Side-chain recognition between a minibinder and a peptidyl-prolyl isomerase

The surface covered by the binder is a patch of strands, loops and short helical segments on a peptidyl-prolyl cis-trans isomerase from Acetobacteraceae. It offers aromatic and aliphatic side chains, polar groups and exposed backbone. The binder has three helices and meets this patch mainly through the first helix and its flanking loops.

Target sequence: MTSRFKLTPYLLAAGMAVSLAACGSHKEAEPELTPAQQMDKLRSQPGVTVLKDGLAYKVLKSGPKDGEQPRPGDVMMLIYEGRLPDGSIFDSSEQHGDGAYMQMPLQGLVKGWMEALPMMHVGDTWMLYVPPELGYGHKAMGIIPADSPLIFRIQLLGVDHAH

Starting binder sequence: EFNFYYYSKLFYTYLNPIKGMSDEERREKMREAYRAIKKELEELEAAGDDSEETREMRKFLEFMKKMMEERGLDV

Folding the sequences together gives this model.
Amino acid sequence: MTSRFKLTPYLLAAGMAVSLAACGSHKEAEPELTPAQQMDKLRSQPGVTVLKDGLAYKVLKSGPKDGEQPRPGDVMMLIYEGRLPDGSIFDSSEQHGDGAYMQMPLQGLVKGWMEALPMMHVGDTWMLYVPPELGYGHKAMGIIPADSPLIFRIQLLGVDHAH
Amino acid sequence: EFNFYYYSKLFYTYLNPIKGMSDEERREKMREAYRAIKKELEELEAAGDDSEETREMRKFLEFMKKMMEERGLDV
């Protein structure tokens, strides 16, 4: 009669520490905010300007007031980062290299960008808070959930006019 | 199912060099984004859709083609 059977119960008890099911409970997590509540929280931050359509921004750095402003169809030179409300990054100009800027035409972008970028001057850095209706809307896109607010940090480095 | 801004953003992503991706691979991914928008536009037009959204999509497809041509890419 071997004690190997007794050791098996201890291994099973260690396996019974599969309190992993308890890990999925999330009972201590904060209540999940709705998209509207997430946007209200973003808009309420100090220094945020809220536009009539609910788009919001905060100027982190201003370039010269007479600096070039993008127009539709212009090619912009940008450094940017896009985050979800949970803080995860869904897009970044860093994918093009450390310190790289992205060449991006001001055309066919989400509505929030099409509205905000013409208001920026070269040398500006903005935080841009985009409600879902001015972003990717009601359809999930890869890691971006449906109805997600979007948080961008945008540094406008230059503009090349198309005409 | 189809999301215009998803493919417009992918196109712009591949318009720029990407770390660890060859130019040949990048160019093919640009063409894939272009073709996805072109296919959707063709389906909308075949269905008789003449919405503002469809007209904007056509305008953007022409713009994508111009941007590719300026970078020496065939469509």

All structures and outcomes here come from computation, not from experiment. Each variant is built on the best design so far, called the current lead, and compared with it. Residues numbered 80 or higher belong to the target, and lower numbers refer to the binder.

Carrying Ile18 to Gly, in the loop after the first helix, and Met67 to Leu, in the third helix, the binder is predicted to bind far more weakly than the starting design. Ile18 only grazes the target, but glycine may loosen its loop, and Leu67 gives up most of methionine's packing against Pro105. The binder shifts, and Asn3 and Pro17 lose their hydrogen bonds to the target. The starting design remains the lead.

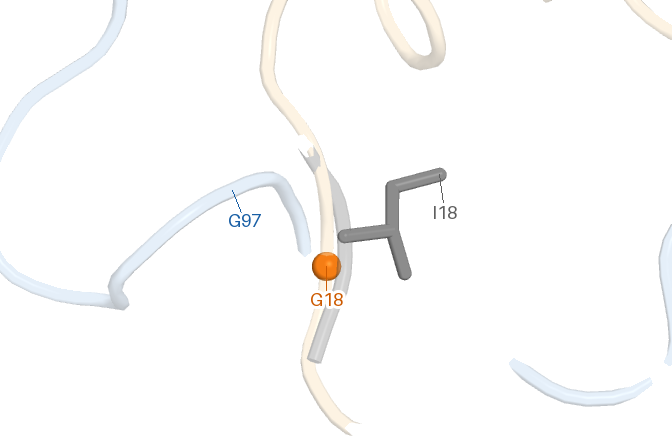
Ile18 to Gly near target Gly97, with the old binder laid onto the new pose, the old side chain gray, the new residue orange and the target blue. Here and below, any dashes link polar atoms that lie close in one sampled model; the discussion ignores those that don't recur across predictions.

It seems that the variant with Ser8 to Ala in the first helix and Phe63 to Glu in the third has higher predicted affinity than the current lead. Yet Ala8 forfeits a hydrogen bond to the Gly108 backbone, and Glu63 only brushes Gln107, where phenylalanine rested on both it and Pro105. Lys9 gains packing against Met102, and alanine may steady the helix, but the contacts do not readily explain the gain. Both substitutions are kept.

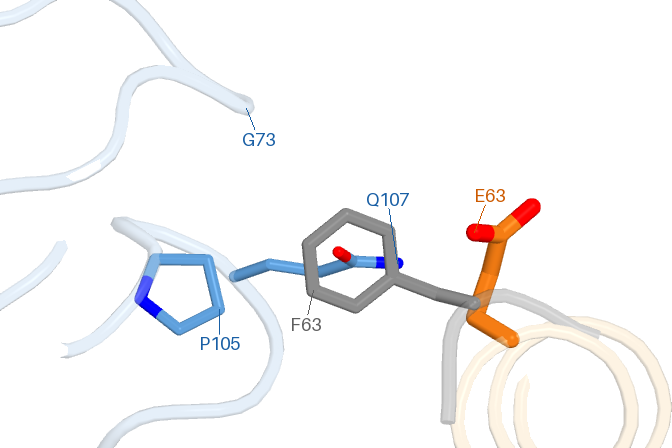
Phe63 to Glu, with target Pro105 and Gln107.

Consider Pro17 to Ala, in the loop, with Met67 to Arg. The pair greatly harms predicted binding. Ala17 keeps the backbone hydrogen bond to His96, and Arg67 lies against Pro105, which methionine now hardly reaches. However, Lys9 loses Met102 and Phe60 loses Gly108. Proline's ring may be needed to hold the loop's shape, though the arginine could also be responsible.

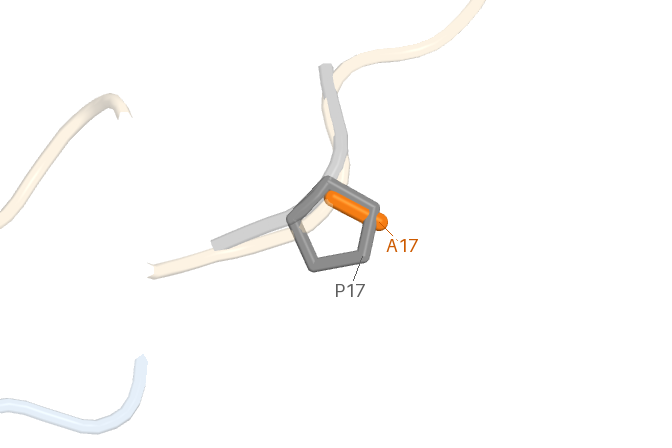
Pro17 to Ala, with no target residue close enough to be drawn.

With Ile18 to Ser and, in the second helix, Glu32 to Trp, predicted binding falls steeply. The variant cannot be placed reliably on the target, so there are no new contacts to interpret. Glu32 has no steady target contact and Ile18 only a faint one, which suggests that the damage lies in the binder's own structure.

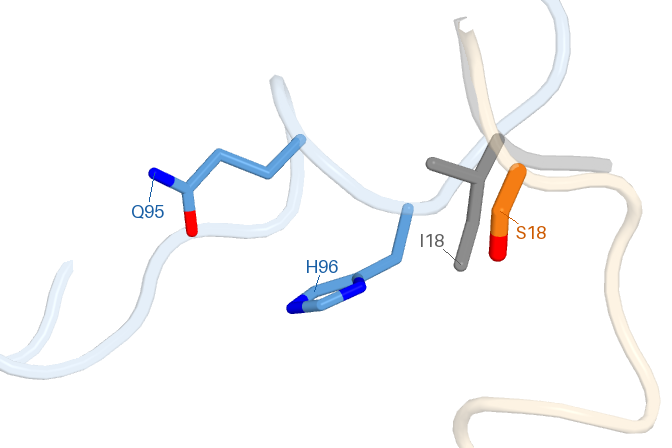
Ile18 to Ser, with target Gln95 and His96.

Carrying Lys9 to His in the first helix and Glu63 back to Phe, the binder is much impaired in modelled binding. Lysine lays its long chain against Tyr80, Met102 and Met104, while its charged tip hydrogen-bonds to Tyr80 and forms a salt bridge with Asp91. Histidine, shorter and mostly neutral, retains only packing and a hydrogen bond with Asp91. Phe63 recovers its seat on Pro105 and Gln107, evidently without compensating.

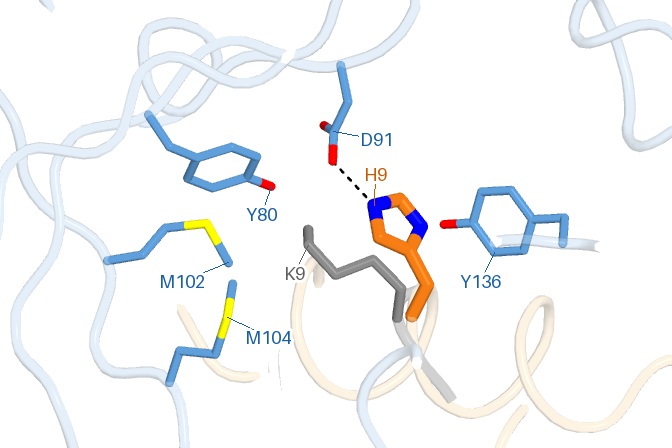
Lys9 to His, with target Tyr80, Asp91, Met102 and Met104.

The variant combining Ala8 to Val, Lys9 to Ser and the loop substitution Asn16 to His appears, in the model, to bind less strongly than the current lead. Val8 packs against Gly108, and His16 keeps the hydrogen bond to the Gln103 backbone while adding contact with Met102. Serine, however, is too short to replace lysine's bonds to Tyr80 and Asp91, and the pose shifts. That loss probably outweighs the added packing.

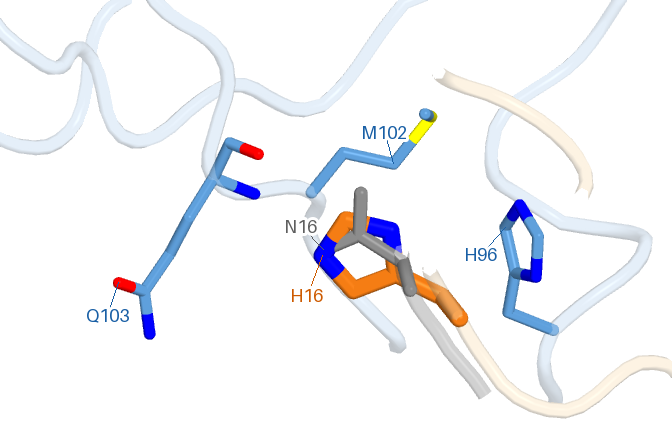
Asn16 to His, with target His96, Met102 and Gln103.

Take Lys9 to Leu with Asn16 to Met. Together they severely weaken predicted binding. Leu9 merely skims Tyr80 and Asp91 and has no charge to offer the aspartate. Met16 spreads over His96, Tyr101, Met102 and Gln103 but loses the hydrogen bond to the Gln103 backbone. Hydrophobic bulk seems a poor exchange for these polar partnerships.

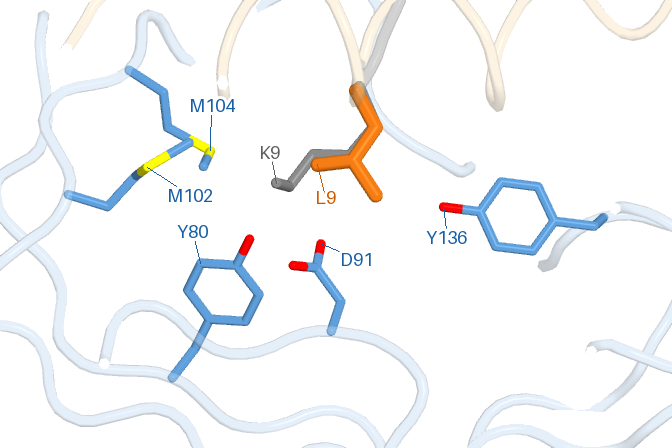
Lys9 to Leu, with target Tyr80, Asp91, Met102 and Met104.

With Thr13 to Tyr in the first helix and Ala36 to Lys in the second, computed affinity drops sharply. Threonine scarcely reaches the target, whereas tyrosine packs and hydrogen-bonds with Gln95 and His96. Meanwhile Lys9 loses Met102 and Asn16 loses His96, so the ring may crowd its neighbors. Position 36 makes no steady target contact with either residue, though an effect on the fold cannot be excluded.

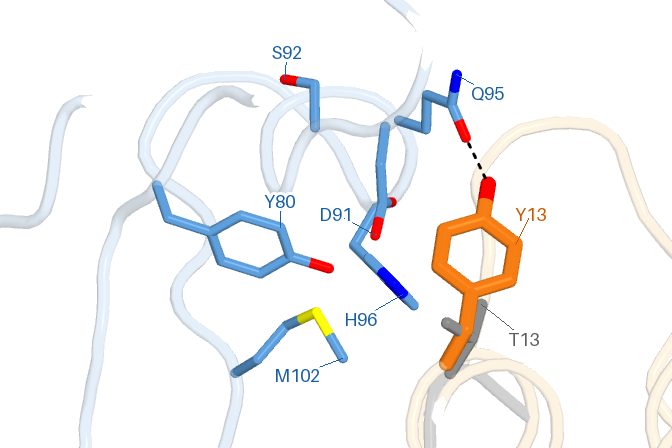
Thr13 to Tyr, with target Gln95, His96 and Met102.

Carrying Asn3 to Ser, in the N-terminal loop, and Asn16 to Gln, the binder is predicted to improve on the current lead. Ser3 stays against Met141 but surrenders a hydrogen bond to the Tyr136 backbone. Glutamine, one methylene longer than asparagine, keeps the bond to the Gln103 backbone, adds one to the Tyr101 backbone and packs on Met102. Its longer reach plausibly suits this strand edge, although Phe2 also gains packing and Glu63 now hydrogen-bonds to Gln107. Both substitutions pass into the lead.

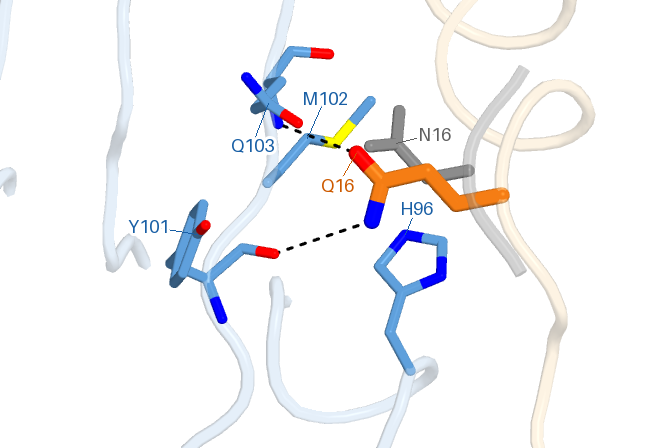
Asn16 to Gln, with target His96, Tyr101, Met102 and Gln103.

It seems that the variant with Lys9 to Met and Thr13 to Lys has lower predicted affinity than the current lead. Methionine resembles an uncharged lysine, and it leaves Tyr80 and Asp91 for the aromatic Trp113 and Tyr136. Lys13 packs on Gln95, but the binder moves, and Phe4 and Tyr5 part from Gly108. The charge at position 9 may help keep the helix in register.

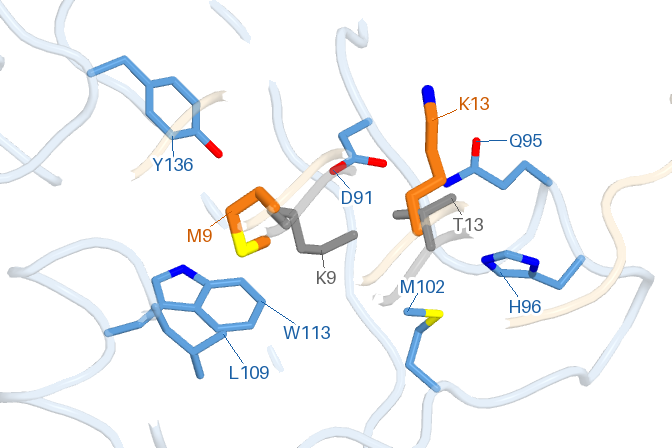
Lys9 to Met and Thr13 to Lys, with target Asp91, Gln95, Trp113 and Tyr136.

Consider Thr13 to Lys paired with Lys59 to Ser, in the third helix. The combination hurts predicted binding. Lys13 is long enough to pack against Gln95 and hydrogen-bond to it. Position 59 has no steady target contact before or after, but Glu63, one helical turn away, loses its bond to Gln107. Lys59 may help orient that glutamate.

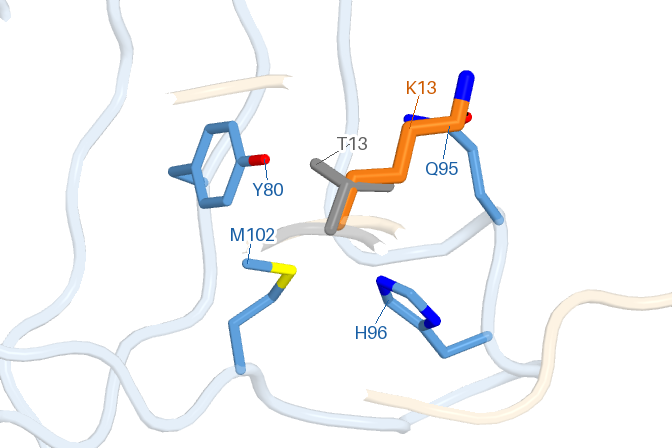
Thr13 to Lys, with target Gln95, His96 and Met102.

When Thr13 to Lys is joined by Met30 to Leu, in the second helix, modelled binding goes down. Lys13 again bonds to Gln95, and neither residue at position 30 steadily contacts the target. The contacts leave this decline unexplained.

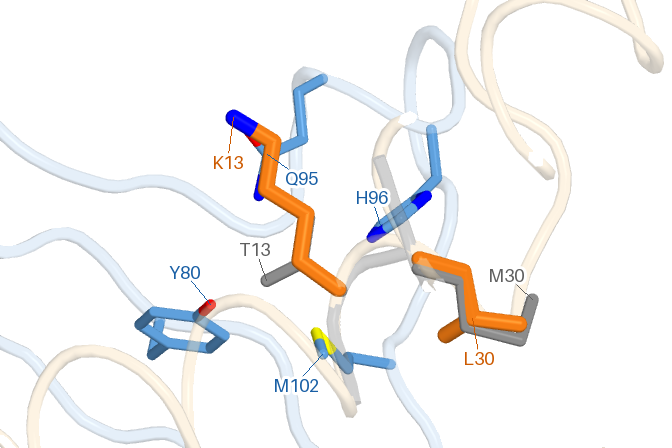
The variant with Thr13 to Lys and Met30 to Leu, with target Gln95, His96 and Met102.

Carrying Tyr5 to Pro, Thr13 to Lys and Glu40 to Lys, the binder is expected to bind better than the current lead. Pro5 loses tyrosine's contact with Gly108 but still packs on Leu109, Val110 and Tyr136. It sits in the first turn of the first helix, where proline is well tolerated and can stiffen the backbone. Phe2 trades its packing for a backbone hydrogen bond to Lys139. Lys13 bonds to Gln95, as it did in weaker variants, so the gain may depend on Pro5 or on Lys40, which lies in the second helix without steady target contact. All three are carried forward.

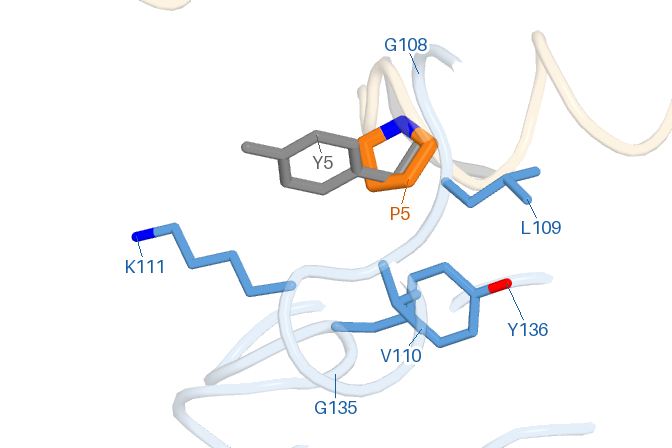
Tyr5 to Pro, with target Gly108, Leu109, Val110 and Tyr136.

The variant with Lys13 to Gln and Glu63 to His appears to bind less strongly than the current lead, as modelled. Gln13 still packs on Gln95 and adds Met102, but its hydrogen bond moves to Asp91. His63 only grazes Gln107, losing glutamate's hydrogen bond. Either lost bond to a target glutamine could account for the decline.

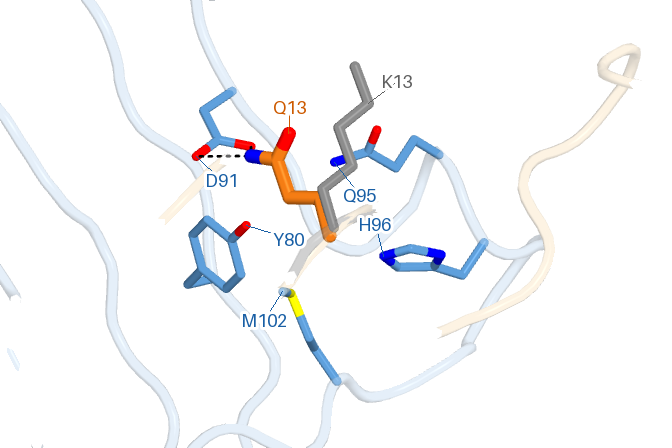
Lys13 to Gln, with target Asp91, Gln95 and Met102.

Take Pro5 to Asp with Lys9 to Trp. They do great damage to predicted binding. Asp5 loses Tyr136 and puts a charge against the hydrophobic Leu109 and Val110. Trp9 packs broadly and hydrogen-bonds to Asp91, but lacks lysine's salt bridge and its bond to Tyr80. Lys13 abandons its hydrogen bond with Gln95 to pair with Asp91, apparently an inadequate replacement.

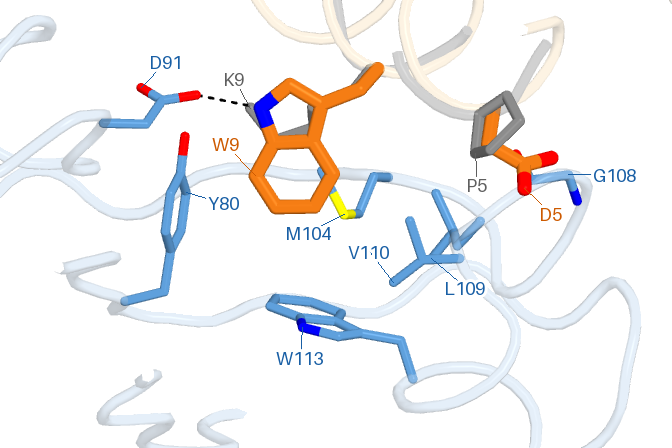
Lys9 to Trp and Pro5 to Asp, with target Tyr80, Asp91, Leu109 and Val110.

With Lys9 to Arg and Glu63 to Gln, predicted binding falls a long way. Both changes are conservative: Gln63 still hydrogen-bonds to Gln107, and Arg9 keeps the salt bridge with Asp91. But arginine's broad, flat head bonds to Tyr136 instead of Tyr80, the packing on Tyr80 and Met104 disappears, and Phe2 loses its bond to Lys139. The site seems to read shape as well as charge.

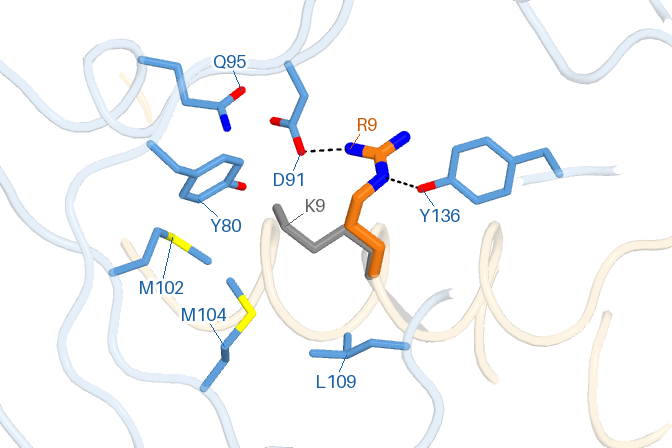
Lys9 to Arg, with target Tyr80, Asp91, Met104 and Tyr136.

Carrying Phe2 to Trp, in the N-terminal loop, and Phe4 to Tyr, at the start of the first helix, the binder is predicted to be far weaker than the current lead. In the lead, Phe2 bonds through its backbone to Lys139 and Phe4 rests on Gly108. The larger side chains may not fit, but no dependable pose emerges to test that idea.

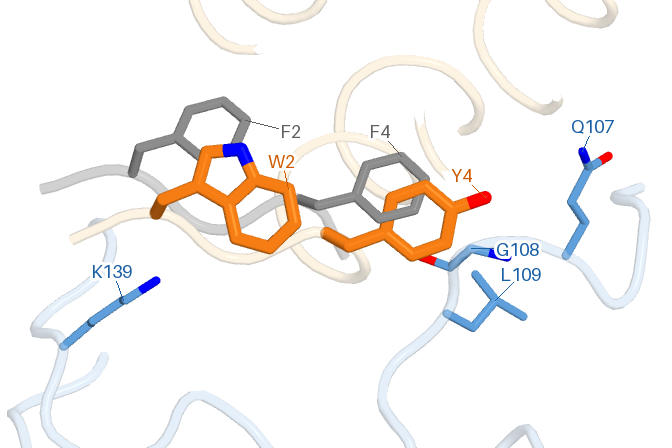
Phe4 to Tyr and Phe2 to Trp, with the variant laid onto the earlier design's pose near target Gly108 and Lys139.

The best design overall therefore carries Ser3, Pro5, Ala8, Lys13, Gln16, Lys40 and Glu63. Its interface is modelled with confidence, and its predicted binding is far better than that of the starting design.

Final binder sequence: EFSFPYYAKLFYKYLQPIKGMSDEERREKMREAYRAIKKKLEELEAAGDDSEETREMRKFLEEMKKMMEERGLDV

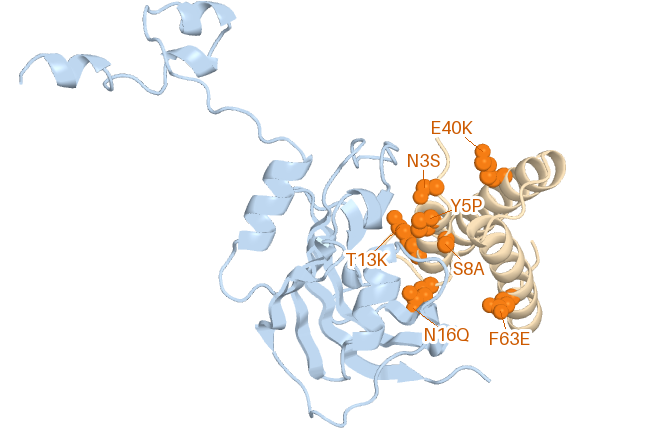
The final complex, with the target pale blue, the binder pale orange and the side chains that differ from the start as orange spheres.

The predictions favor, above all, lysine at binder position 9, spanning the target's Tyr80, Met104 and Asp91. Every replacement loses the Tyr80 hydrogen bond and fares worse, although each comes with other substitutions. Around this anchor they favor an uncharged residue such as Pro5 against Leu109, Val110 and Tyr136, and aromatic rings at Phe4 on Gly108, Tyr6 on Tyr136 and Met141, and Tyr12 on Met104, Pro105 and Leu109. At the rim, the favored design offers polar partners: Gln16 for the Gln103 backbone, Glu63 for Gln107 and, less certainly useful, Lys13 for Gln95. The predictions argue against replacing loop residues Pro17 and Ile18 with smaller ones, enlarging Phe2 and Phe4 together, or giving up well-placed polar bonds for extra hydrophobic packing.